The chemical problem here is to cover a leucine-rich helical surface while satisfying the polar side chains and exposed backbone along its edges. That surface belongs to an ImmA/IrrE family metallo-endopeptidase from Eubacteriales. Every structure and outcome below is computed, with nothing measured in an assay.

Target sequence: MRIPEKVKVLYKEYRISEQVNLHDEKGELFGQIHYLPQEIVLNADAAEEQKKATLVHEIVHALDEMYNIGLKEKQVEKLGTALYMLQKDNPGLFSE

Starting minibinder, 89 residues: NKKRKSPAEFAQIFQNALEQGKSPDEAADAVQAAAEEDEEEEEEEEEALVSKANRVFRALVRAVGDLNKKQLTKLYLVLLDIQFGRNSQ

Here is the predicted structure of the unmutated complex.
Amino acid sequence: MRIPEKVKVLYKEYRISEQVNLHDEKGELFGQIHYLPQEIVLNADAAEEQKKATLVHEIVHALDEMYNIGLKEKQVEKLGTALYMLQKDNPGLFSE
Amino acid sequence: NKKRKSPAEFAQIFQNALEQGKSPDEAADAVQAAAEEDEEEEEEEEEALVSKANRVFRALVRAVGDLNKKQLTKLYLVLLDIQFGRNSQ
């Protein structure tokens, strides 16, 4: 898949952007999701495949928020990895 | 006349199967069977959408492995909404 400029998660649309040197007070980040402004920010310094995997991870968080699934972070990690591999191996199965 | 079932209606079938003690795979089979038994004019579209959602669902459940019934039902609904929403555009 290619990293789009936006992704529709049900009825909400998240704008996707990249920032160099993405970090917080604890250190460098791979990505962030901001639910209220509906933004996903990826670290522009990361490898392309890492940015794609991070995007899928943040989309899982968006889905968890919208559907109130109640996923723990470890479950989000596993689900995100599985979804990333599925879309990579089977690009026609779903879209973001 | 009868409209095709919505993602929410299929998710209810899935949830009912889980409440009966069926496995996630058996619950997905129950939804597929319901899509195949619908009115003939809606059957083929519903079958295809449910089939695609079920393929993704089974892979995800295997990968995560520790989802409870609430999480399973909501994830299933997510996957149905994705498939049905793609075809409604």

The binder engages through helix 3, helix 4 and the loop between them. Each trial modifies the best design so far, the incumbent, and is compared with it.

Trial 1: as for A63D+D66T+K74T+D81V, predicted binding ends up far worse. Binder D66, K74 and D81 originally hydrogen-bond to the target's Q75, Y67/N68 backbone and Y67, respectively, while A63 only grazes the surface. The variant cannot be placed reliably, so loss of those bonds is only a plausible explanation.

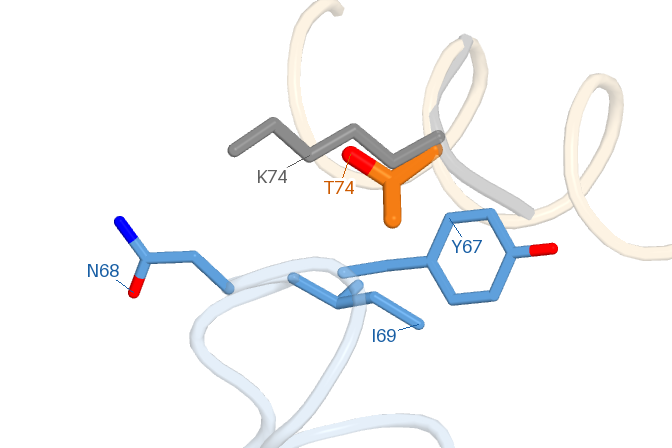
K74T on the earlier pose near target Y67, N68 and I69, with the old side chain gray, the new one orange and target residues blue. Here and below, any dashes link polar atoms that lie close in one sampled model; the text counts only contacts that most of the models share.

Trial 2: the call for V56T+V64K+K74M+L75Y is that predicted binding is sharply down, with no dependable pose. Binder V56 normally rests against target L93 and F94, and binder V64 and L75 both meet target L79. Threonine and lysine bring polarity to greasy surroundings, and methionine cannot reproduce the side-chain hydrogen bonds of binder K74.

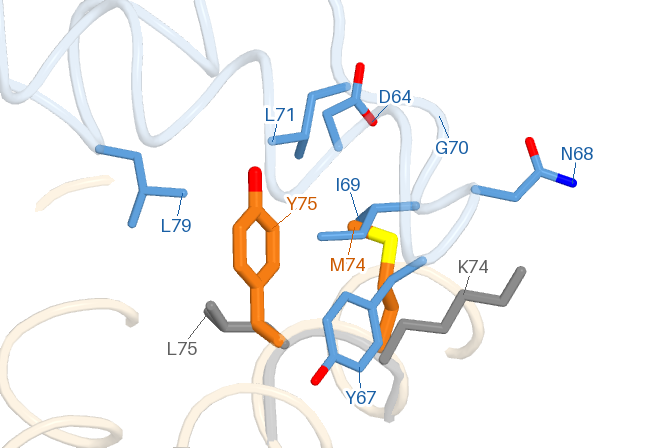
K74M+L75Y on the earlier pose, around target Y67 through L71 and L79.

Trial 3: the mutant A59E+L60K+Q71E+K74E is classed as strongly affinity-reducing in the prediction. Binder A59 touches target L86, and binder L60 sits among target L79, A82, L83 and L86. Burying charges there is probably costly, and the helix 4 glutamates also remove hydrogen-bond donors facing the target's loop. No trustworthy complex emerges to check either idea.

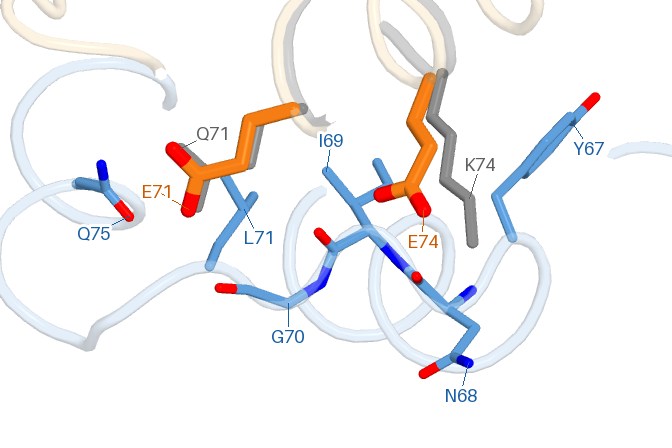
K74E+Q71E on the earlier pose, beside target Y67 through L71 and Q75.

Trial 4: with K52L+D66N+K74V+R86E, the binder is expected to hold the target far less avidly. Valine cannot make the bonds that binder K74 offers the target backbone, and glutamate reverses the charge of binder R86, which lies against target F94. The new contacts are unknown because the placement is uncertain.

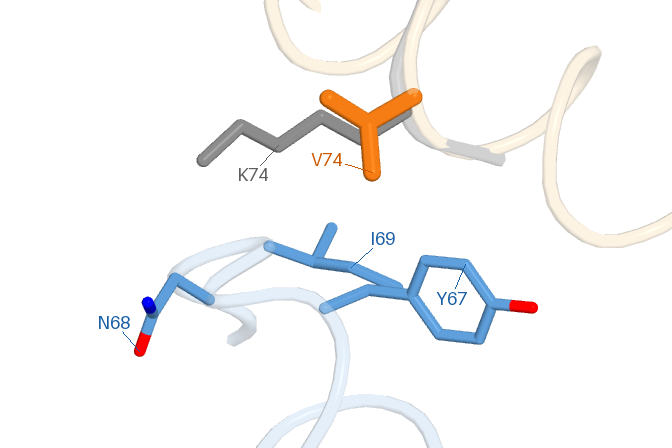
K74V with target Y67, N68 and I69.

Trial 5: once K52E+V78Q+R86K+Q89E is in the sequence, computed affinity is much lower and the pose is unresolved. Binder K52 and Q89 only brush the target beforehand, whereas binder V78 packs against target L63 and Y67. A longer, polar glutamine may fit poorly there, though its effect is not isolated.

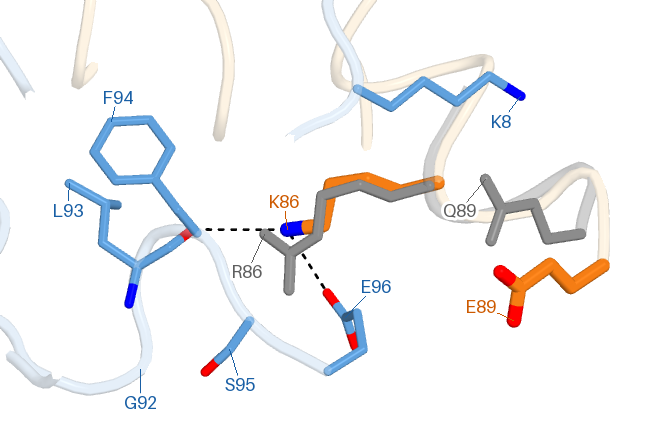
R86K+Q89E near target K8 and G92 through E96.

Trial 6: predicted affinity for the V56I+A59T+L60R+D66S variant goes far down. Arginine puts a charge where binder L60 meets the target's leucines, and serine may not preserve the bonding of binder D66 to target Q75. Both are inferences from the old contacts, since no convincing new arrangement appears.

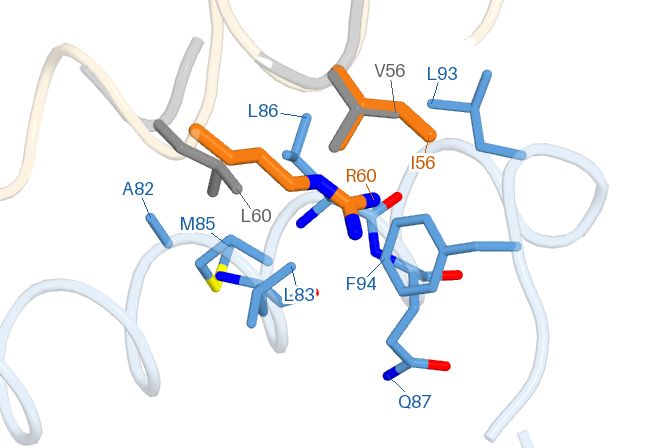
L60R+V56I on the earlier pose, with target A82, L83, L86, L93 and F94.

Trial 7: as for D66Y+L67F+Q71Y+K74R, modelled binding ends up much worse, without a settled pose. In the incumbent, binder D66 and Q71 both hydrogen-bond to target Q75, and Q71 also reaches the backbone of target G70. Aromatic rings in and beside the binder's loop could crowd this compact polar network.

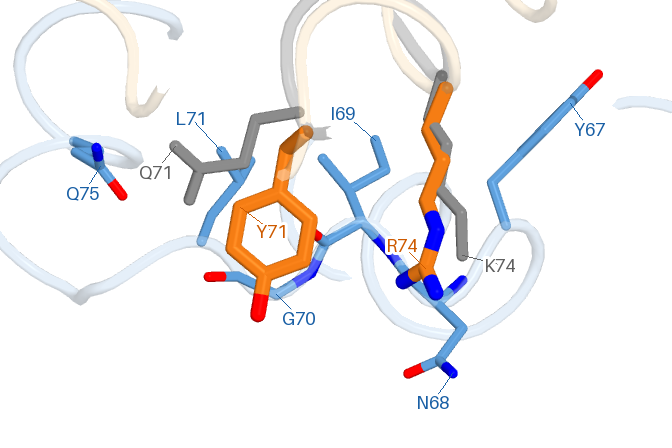
Q71Y+K74R on the earlier pose, beside target Y67 through L71 and Q75.

Trial 8: the call for A59Y+L67Y+D81W+Q89E is that computed binding is steeply down. Tyrosine needs far more room than binder A59 occupies against target L86, and tryptophan replaces the binder carboxylate that bonds to target Y67. Excess bulk is a reasonable guess, although the variant has no reliable placement.

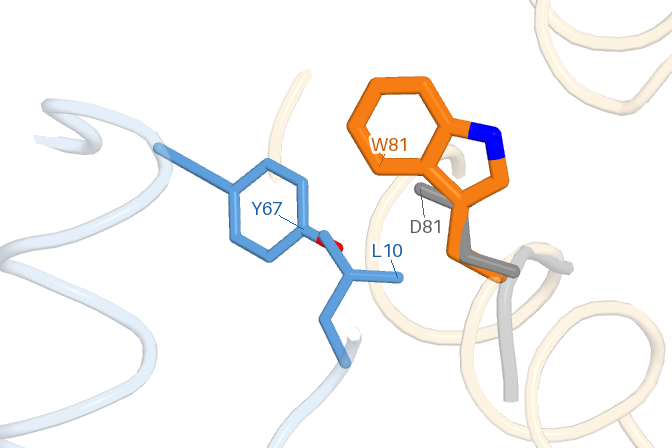
D81W with target L10 and Y67.

Trial 9: the mutant R55K+L60F+A63L+L75R is predicted to be strongly affinity-reducing. Binder positions 60 and 63 both grow beside target A82, while arginine replaces the binder L75 that contacts target L79. Crowding or buried charge could be responsible, and the uncertain complex cannot distinguish them.

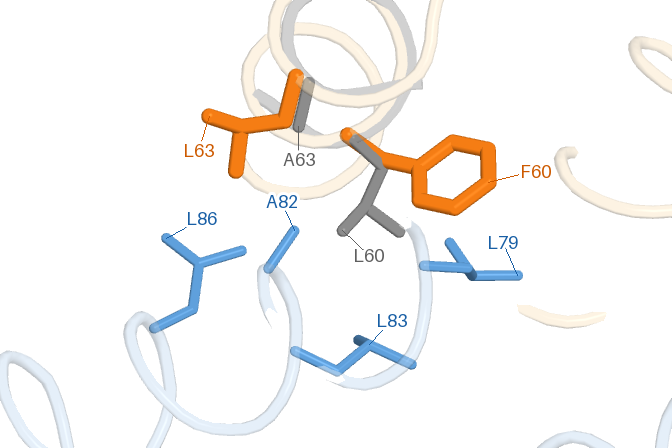
L60F+A63L on the earlier pose, facing target L79, A82, L83 and L86.

Trial 10: with K52T+D66L+L67E+D81N, the binder is predicted to bind far less avidly. Binder T52 packs against target L93, and binder N81 keeps the bond to target Y67 but leaves target L10. Binder L66 and Q71 no longer hydrogen-bond to target Q75, binder E67 finds no steady partner, and binder K74 loses its bond to the backbone of target Y67. The unravelled polar network is a likely cause.

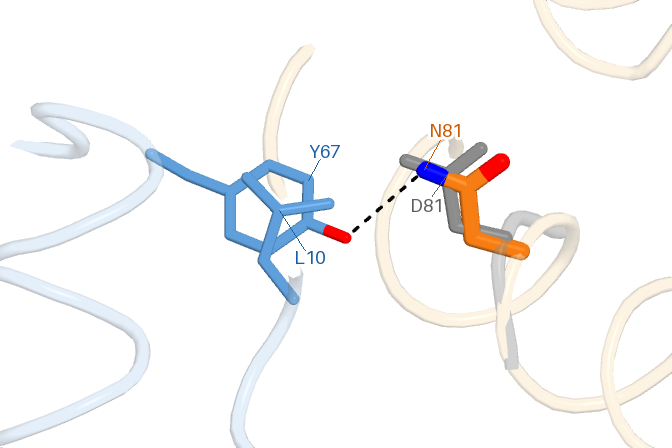
D81N with target L10 and Y67.

Trial 11: once V64D+L67M+Q71R+R86Q is in place, expected affinity is much lower, with no credible pose. Aspartate puts a charge where binder V64 lies against target Q75, K78 and L79, and arginine may overshoot the bonding partners of binder Q71. The starting design is still the incumbent.

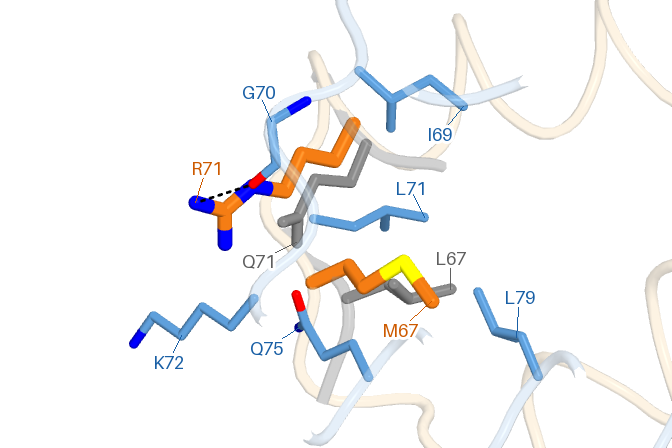
Q71R+L67M near target I69 through K72, Q75 and L79.

Trial 12: predicted affinity for the E40G+V64A+V78A+N87H variant goes up, making it the incumbent. Binder A64 keeps target K78 and L79 but releases Q75, while binder A78 keeps target Y67 but releases L63. Binder positions 40 and 87 have no steady target contact before or after.

Elsewhere, binder V56, D66 and I82 gain packing against target L86, Q75 and L10, respectively, although binder K74 loses its bond to the target's Y67 backbone and its packing against N68. The smaller alanines may let neighbours settle closer, but no single change can take the credit.

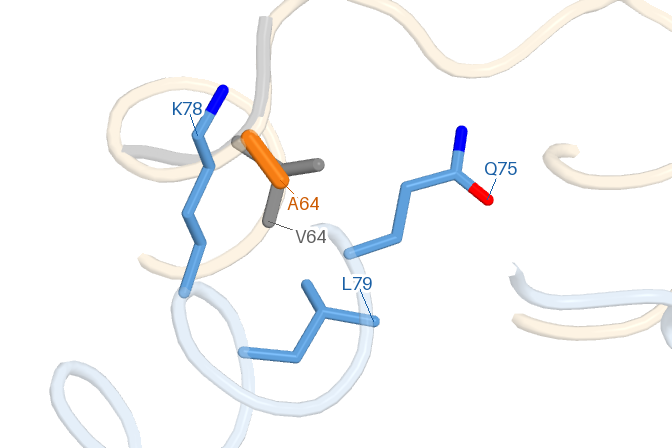
V64A with target Q75, K78 and L79.

Trial 13: as for L60V+A64N+L77G+R86K, predicted binding ends up far worse than the new incumbent's. Binder V60 loses target A82, binder G77 scarcely reaches target Y67, and binder K86 drops the bond that arginine makes to the target's F94 backbone in the incumbent. Binder N64 gains a bond to the backbone of target Q75, apparently too little to offset the thinner packing. Glycine may also destabilize helix 4.

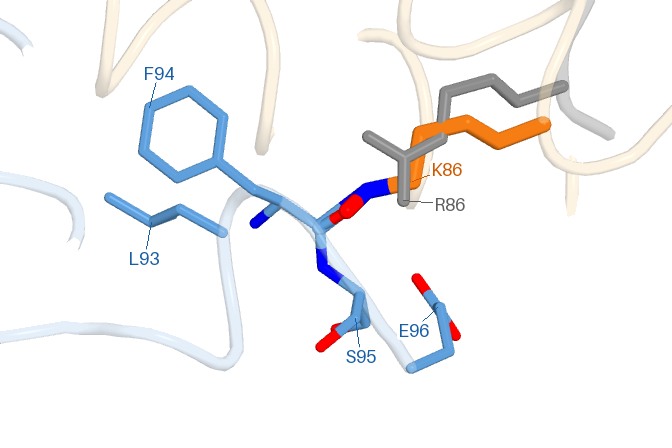
R86K beside target L93 through E96.

Trial 14: the call for R55F+A64Q+L75W+A78L is that modelled binding is far down. Yet every new side chain touches more of the target: F55 adds target L86 and N90, Q64 adds target Q75, W75 packs against target V60, I69, L71 and L79, and L78 recovers target L63. Meanwhile, target Q75 loses its bond from binder Q71 and packing from binder D66, and binder I82 leaves target L10. The added bulk may push more useful contacts apart.

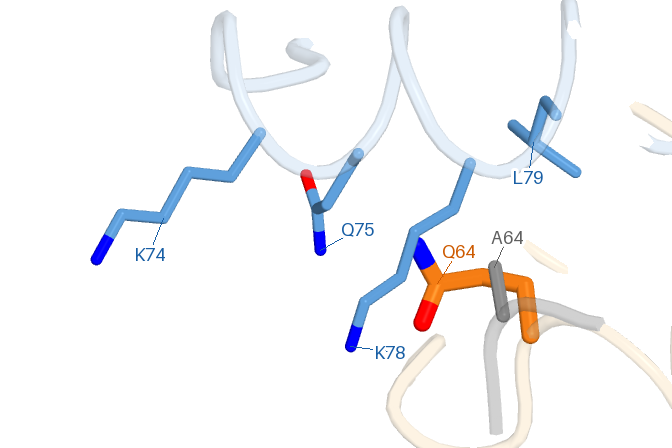
A64Q with target K74, Q75, K78 and L79.

Trial 15: the mutant K2P+A48R+R55L+R86A is predicted to be affinity-enhancing and becomes the incumbent. Binder L55 packs against target L93 as arginine did, perhaps a better match for that nonpolar partner. Binder A86 gives up target F94 and S95, and binder positions 2 and 48 remain off the interface. Binder K52 gains a bond to the backbone of target G92, and binder L67 now rests against target Q75. These gains may outweigh the loss, but their source is not isolated.

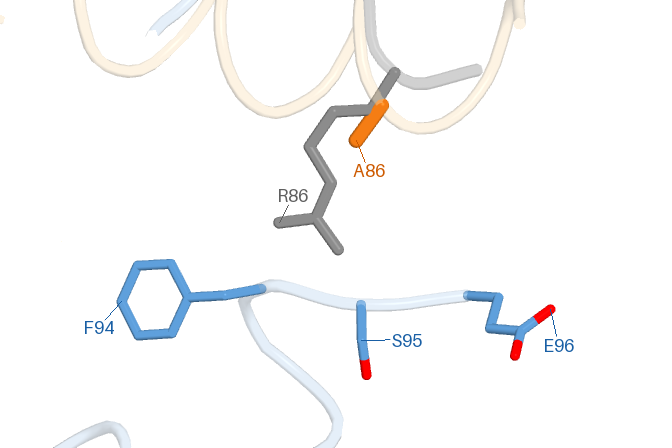
R86A beside target F94, S95 and E96.

Trial 16: with K52E+L60A+A63D+D81Q, the binder is expected to bind much less avidly. Binder E52 loses the bond to target G92, and binder A60 only skims target L79, A82 and L83. Binder D63 stays marginal, and binder Q81 retains the bond to target Y67. An underfilled hydrophobic patch probably contributes, and the bond from binder Q71 to target Q75 disappears again.

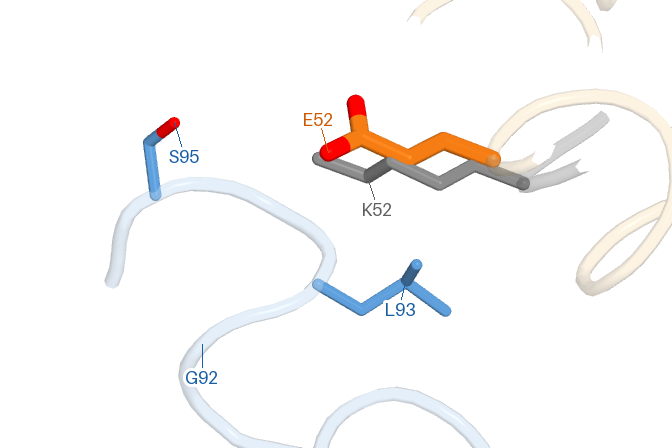
K52E near target G92, L93 and S95.

The best design overall comes from trial 15 and carries K2P+E40G+A48R+R55L+V64A+V78A+R86A+N87H relative to the start.

Final sequence: NPKRKSPAEFAQIFQNALEQGKSPDEAADAVQAAAEEDEGEEEEEEERLVSKANLVFRALVRAAGDLNKKQLTKLYLALLDIQFGAHSQ

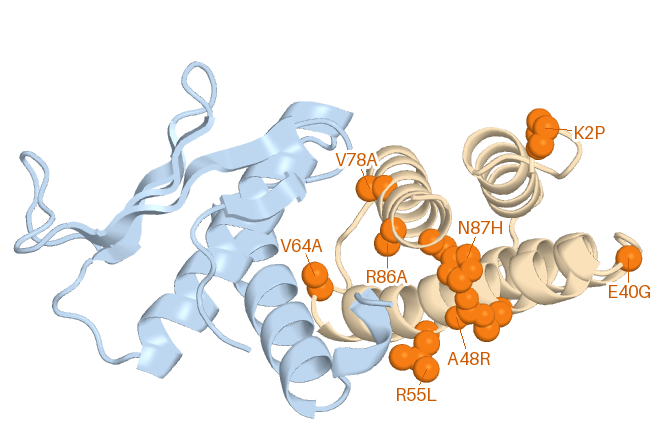
The final complex, with the target pale blue, the binder pale orange and side chains that differ from the start as orange spheres.

The predictions favor a moderately sized nonpolar face on helix 3: binder L60 against target L79, A82 and L83, with binder L55, V56 and A59 covering target L93, F94 and L86. On helix 4, they favor binder L77 and A78 against target Y67, a hydrogen-bonding partner for that tyrosine at binder position 81, and binder I82 against target L10 and L63. Alanine also serves at binder position 64, and position 86 need not touch the target.

Around that core, the favored design keeps binder D66 and Q71 bonded to target Q75, while binder K52, Q71, K74 and Q83 bond to the target backbone at G92, G70, N68 and L93. The predictions disfavor combinations that put charge into the hydrophobic patch, replace binder L60, add bulky rings or disturb the bonds to target Q75. Since every trial bundles changes, these preferences are better supported as a pattern than residue by residue.